Student: A lone tryptophan sits on one of this site's helices. What protein is it in, and what is meant to bind there?

Tutor: The target is a co-chaperone DjlA N-terminal domain-containing protein from unclassified Acidobacteriota, possibly just one domain, and the binder is a nanobody. Every structure and binding outcome here is computed, and none is measured.

Student: The target sequence is: MDEALLALLIGAMNANDHVSPEEGARAHNIIWSMRRFRRKSGETVERLIERMRQLIEEHGPERAVAAAARALPARLRKSAFAVAADLVLTDGRLEGSERRYLIALGHGLTLDSKIINGILEVMRVKNAI

The starting nanobody, numbered sequentially, is: QVQLVESGGGLVQPGGSLRLSCAASGSTISSYDMGWYRQAPGEQRESVASMNLFGNKYYADSVKGRFTISRDNAKNTVALQMNSLKPEDTAVYYCHAVRRTGPNPVDYWGQGTQVTVSS

Backbone model:
């Protein structure tokens, strides 16, 4: 569960071709503000990151993220998509690779298109400022 | 903890090239976001290039197409290849490392190496 969620968030960060240090710091704050991750040891997180790095290297980022999406319980899928969208939409804009990632993620999570579009619009509005 | 030592700075004419290197010790860099910053006199330190632990690269607009960041995890080094140098690139260049695997990220900085681009 936590591995699948972390893998999705790592994938969202990797979808951005030009993650600035400021964007990296913002992503860090979003991930570590989540109640689910606050009590994880640094060693546990490093192990999950290394495992995800190996999966991405072996299968590519799209397949690694798709597997993580299928493993995610249904009750978490909207939240995972919302957090991933927040990470990706830092300036309120969807760039090519980021858009392709979010479309693939929405498909892998089997979310209704109305839910997908609603979450994207809220995050676009939130991140425009 | 990681310690960072830069090398490769110097004086070069406009249009020239330099390669900066950052040797890391005390920890492997494979778990770090690595980068290069620069600071000209009277200015704030600015990000020049970075590479996250997955290999995704960032470049400031002012250097895009001219500078290339690379890392060698086996040698525990990060490099910045700087081509087509301009007088505006004159600054002290700093190697930077951040471990982001816990709630309190820790930044590490090198001492810096001077790059001067002058006619």

Our template is always the best design so far. In its CDR3, R100 lies against target G24, A25 and H28, with a backbone hydrogen bond to H28. Would R100E hurt the predicted grip?

Tutor: Yes, it would weaken it. No reliable pose emerges, perhaps because a negative charge suits this patch poorly.

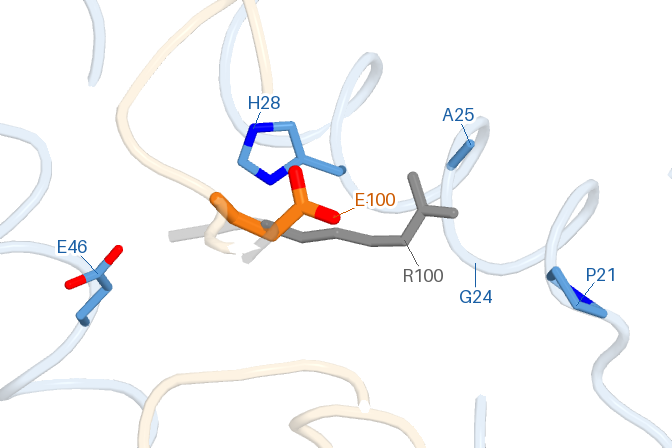
R100E near target G24, A25 and H28, with the old side chain gray, the new one orange and target residues blue. In every panel, a dashed line is a polar contact in that particular model; the description keeps to bonds found in a majority of the models.

Student: L53 in CDR2 touches target I49 and hydrogen-bonds through its backbone to target R53. D107 in CDR3 has no lasting contact. Does L53I+D107S push predicted affinity up or down?

Tutor: Up, making it the template. I53 only grazes the target and S107 stays clear, but the binder's F54 moves from target I10 and N14 to I31, and its N56 shifts to M13. CDR2 may sit better, though neither mutation can be credited alone.

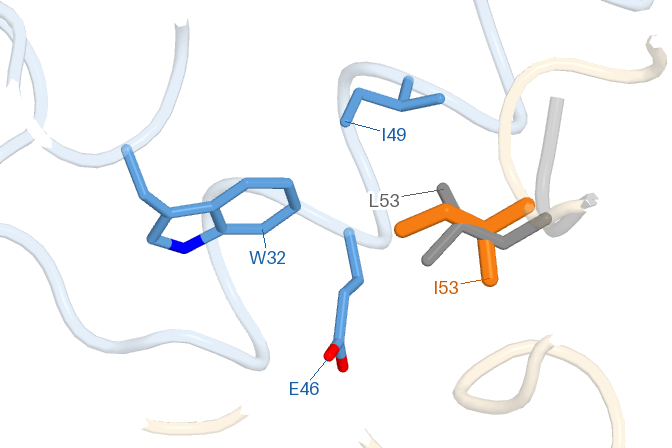
L53I near target W32, E46 and I49, with the old binder laid onto the new pose.

Student: Y58 in CDR2 rests on target S20 and P21, and R100 on A25 and H28. Is Y58N+R100P expected to bind worse?

Tutor: Yes, far worse, with no dependable pose. Losing the ring against P21 could be responsible, as could proline constraining CDR3.

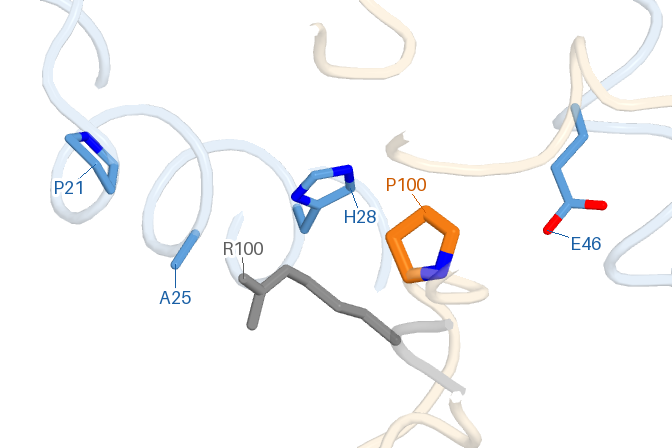
R100P near target P21, A25 and H28.

Student: Would R100Y, at that same contact with A25 and H28, hurt the modelled grip?

Tutor: No, it would improve it, and we keep it. Y100 covers the same residues, while the binder's D33, I53 and T101 gain contacts with target H28, I49 and W32, respectively. A flat ring may fit this helix face better than a flexible arginine.

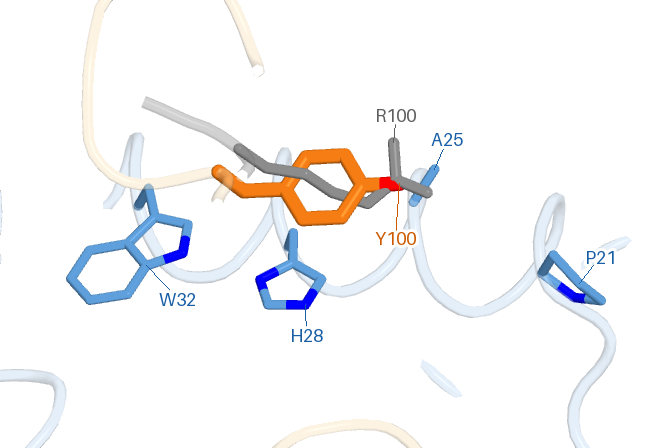
R100Y near target A25, H28 and W32.

Student: T101 in CDR3 touches target W32 and G42 and hydrogen-bonds to E46. Which way does T101L move predicted affinity?

Tutor: Sharply down, leaving no convincing pose. Leucine is larger and lacks a hydroxyl to offer E46, and either could matter.

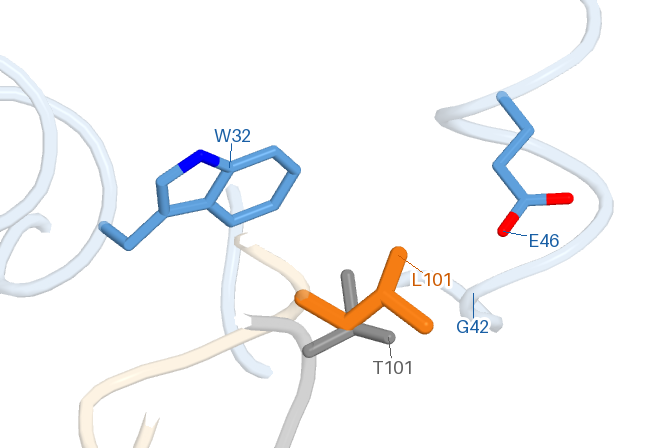
T101L near target W32, G42 and E46.

Student: Is T101W, in that spot beside W32 and E46, predicted to bind worse?

Tutor: Yes, much worse, and the placement is again uncertain. Both replacements suggest a space suited to something small and polar.

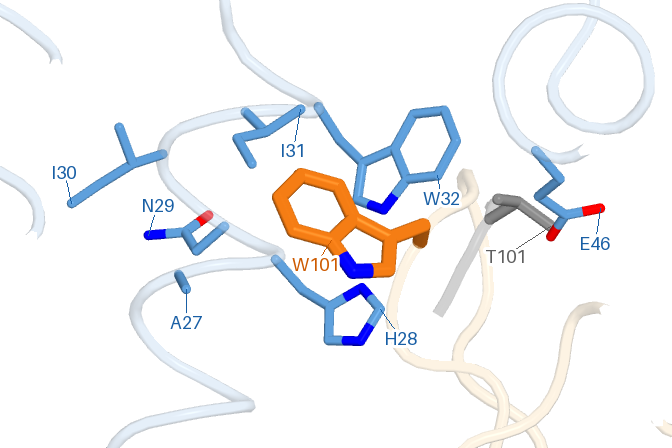
T101W laid onto the earlier design's pose, near target I31, W32 and E46.

Student: F54 in CDR2 nestles among target M13, H28, I31 and I49, while Y58 lies along V19, S20 and P21. Would F54Y+Y58N hurt the computed grip?

Tutor: Yes, badly, and no trustworthy pose remains. A hydroxyl may be unwelcome in that greasy pocket, but Y58N also appears in the earlier losing pair, so the blame is unresolved.

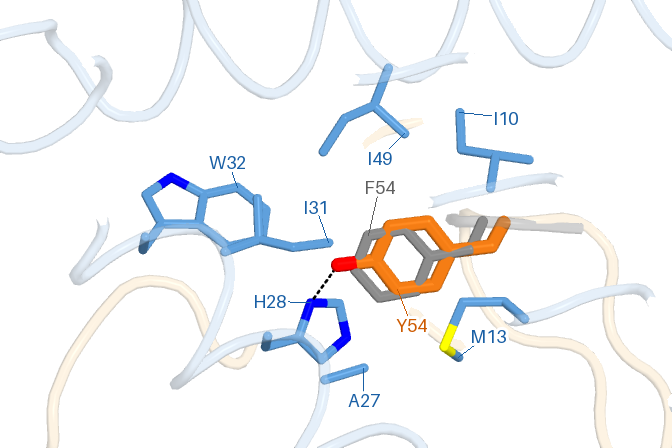
F54Y near target M13, H28, I31 and I49.

Student: Y100 sits against target A25 and H28. What is your view of Y100H: predicted affinity up or down?

Tutor: Up, so it becomes the template. H100 keeps that packing and adds a backbone hydrogen bond with target W32. The smaller ring may let the loop settle closer.

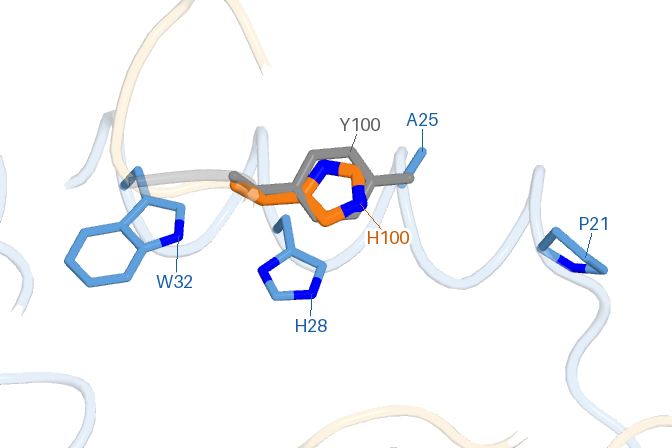
Y100H near target A25, H28 and W32.

Student: R99 in CDR3 forms a salt bridge with target E46. Is R99Y expected to bind worse?

Tutor: Yes, far worse. Tyrosine only brushes E46, and H100 loses its bond to W32. The charge pair probably helps hold the loop in place.

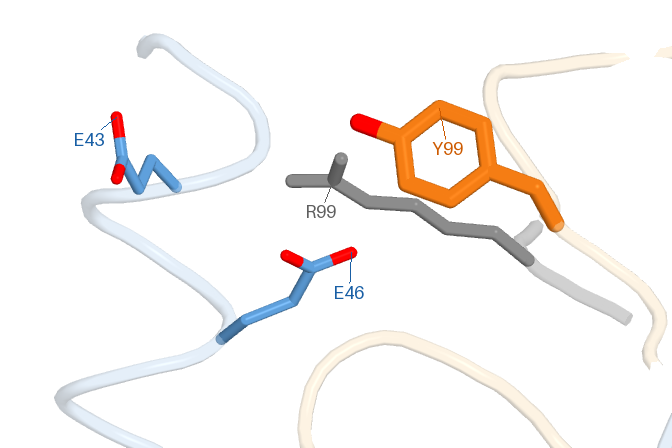
R99Y near target E43 and E46.

Student: S31 in CDR1 hydrogen-bonds to the same E46. Would S31N loosen the predicted grip?

Tutor: No, it should hold about steady, and the template stays. N31 touches E46 without the hydrogen bond, which suggests that bond is dispensable.

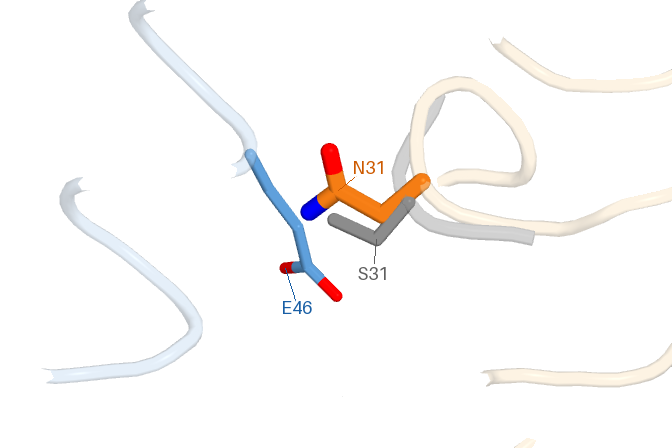
S31N beside target E46.

Student: D33 in CDR1 touches and hydrogen-bonds to target H28, and Y58 still lines V19, S20 and P21. Does D33G+Y58W raise or lower predicted affinity?

Tutor: It lowers it greatly, with no credible pose. Glycine removes a partner for H28 and tryptophan may crowd the target's loop, but their effects cannot be separated.

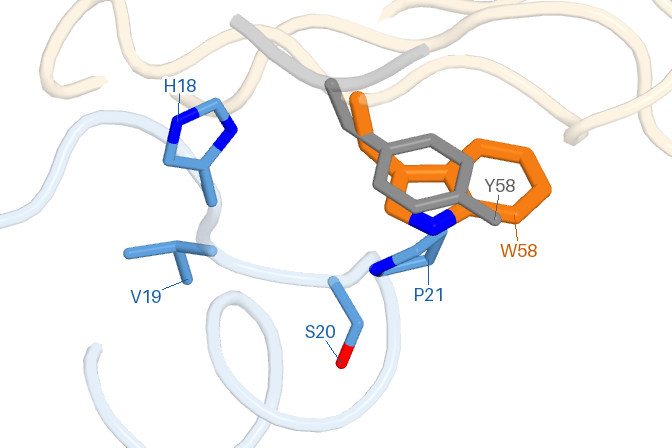
Y58W near target V19, S20 and P21.

Student: Is D33V alone, at that H28 contact, predicted to bind worse?

Tutor: Yes, much worse, and the model finds no firm placement. Valine is close to aspartate in size but its side chain cannot hydrogen-bond, so the polar link to H28 likely matters.

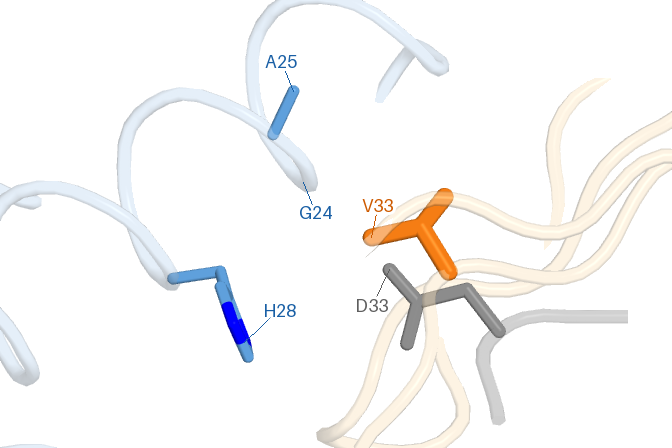
D33V near target G24, A25 and H28.

Student: Back to F54, among target M13, H28, I31 and I49. Would F54L hurt the modelled grip?

Tutor: Yes, severely, leaving the pose in doubt. Leucine is hydrophobic too, so the pocket seems to need the ring's size or shape as well.

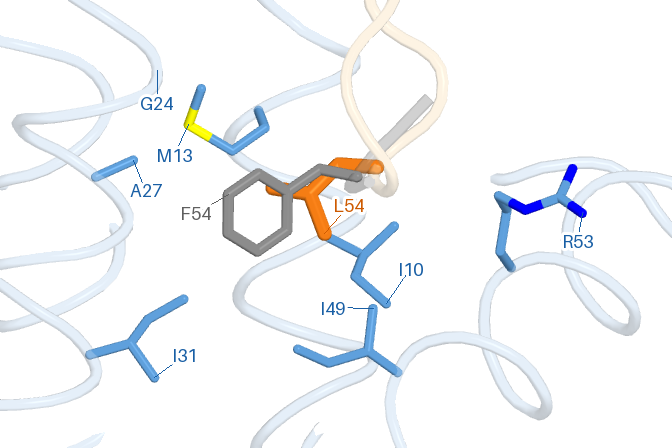
F54L near target M13, I31 and I49.

Student: N56 in CDR2 touches target M13 and V19, and hydrogen-bonds to N14 and the M13 backbone. Does N56G send predicted affinity up or down?

Tutor: Neither, it seems, so we keep N56. G56 bonds to N14 through its backbone. The binder's F54 gains contacts with N14 and A27, and its N73 bonds to E50. Meanwhile Y58 loses V19, H100 its W32 bond, and T101 its contact with G42. These changes may roughly cancel.

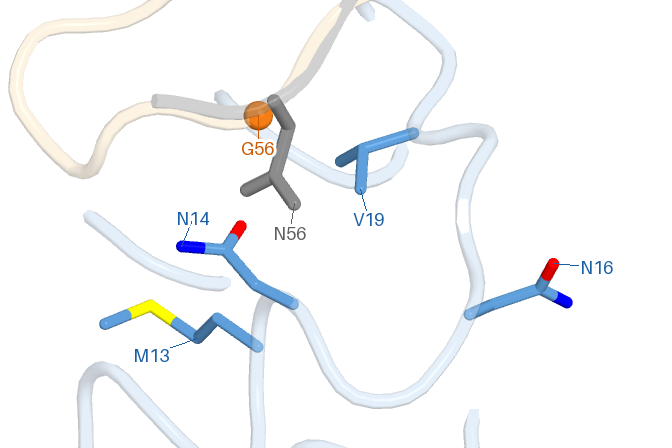
N56G near target M13, N14 and V19.

Student: Is F54G, in the pocket by target M13, I31 and I49, expected to bind worse?

Tutor: Yes, far worse, with no reliable pose. Removing the side chain presumably leaves the pocket empty, consistent with the leucine result.

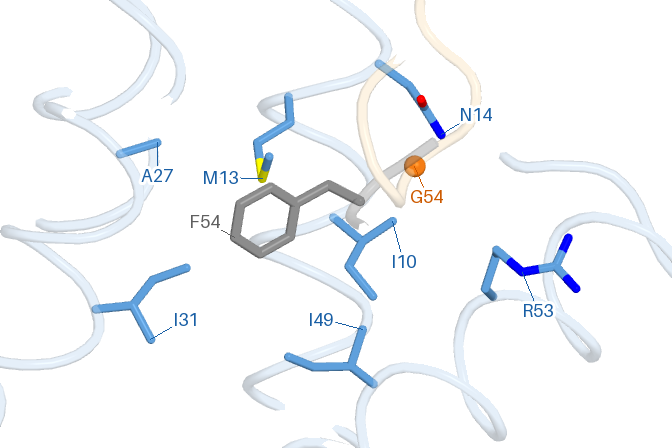
F54G near target M13, I31 and I49.

Student: G55 in CDR2 just skims target N14 and R53. Would G55K hurt the predicted grip?

Tutor: Yes, greatly, and no settled pose appears. Such light contacts don't explain that. The turn may need glycine's flexibility, or lysine may be repelled by target R53.

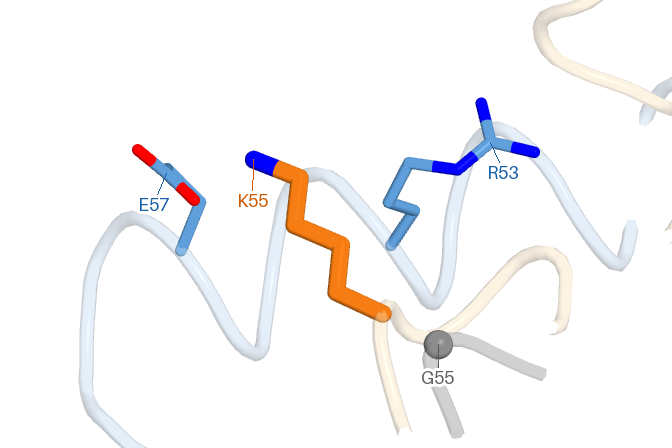
G55K near target R53 and E57.

Student: And D33E, where the aspartate hydrogen-bonds to target H28: predicted affinity up or down?

Tutor: A long way down. E33 loses H28 and only grazes P21. The binder's I53 also loses H28, although H100 gains a backbone bond to it. The charge is unchanged, so side-chain length appears to matter too.

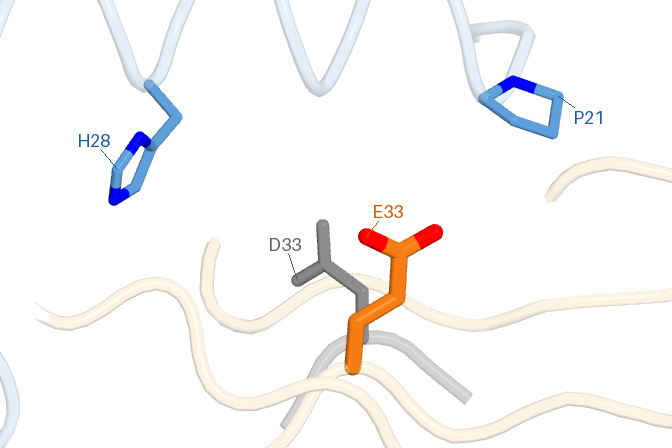
D33E near target P21 and H28.

Student: Which design comes out best overall?

Tutor: The one carrying L53I+R100H+D107S. It is predicted to bind far better than the start, with moderate confidence in the modelled interface. Its sequence is: QVQLVESGGGLVQPGGSLRLSCAASGSTISSYDMGWYRQAPGEQRESVASMNIFGNKYYADSVKGRFTISRDNAKNTVALQMNSLKPEDTAVYYCHAVRHTGPNPVSYWGQGTQVTVSS

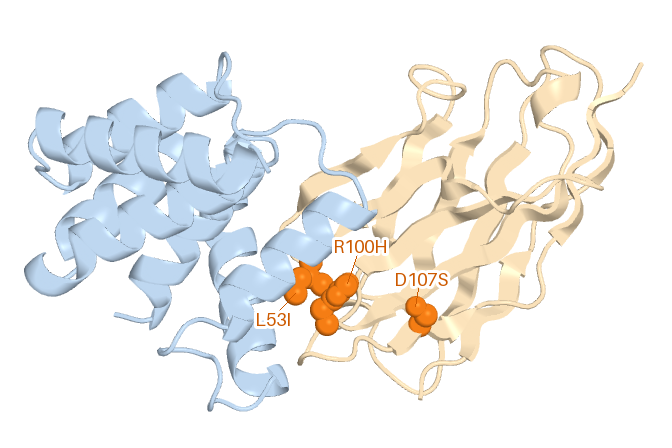
The final complex, with the target pale blue, the binder pale orange and side chains that differ from the start as orange spheres.

Student: So what does this target want from a binder?

Tutor: The predictions favor phenylalanine at binder position 54, filling the pocket formed by target M13, H28, I31 and I49. Around target H28, they favor a short acid at 33 and a ring at 100, with histidine the best tried. Near target E46, they favor arginine at 99 for the salt bridge and a small, polar threonine at 101. Glycine is preferred at 55, while 31 and 56 tolerate the substitutions tried. I53 and S107 are supported only as a pair. Y58, along target V19 to P21, is worth retaining, though it is never changed alone.

The changes to avoid, on these predictions, are shrinking F54, making D33 longer or nonpolar, putting glutamate at 100, replacing R99 with an uncharged ring, and adding bulk at 55 or 101.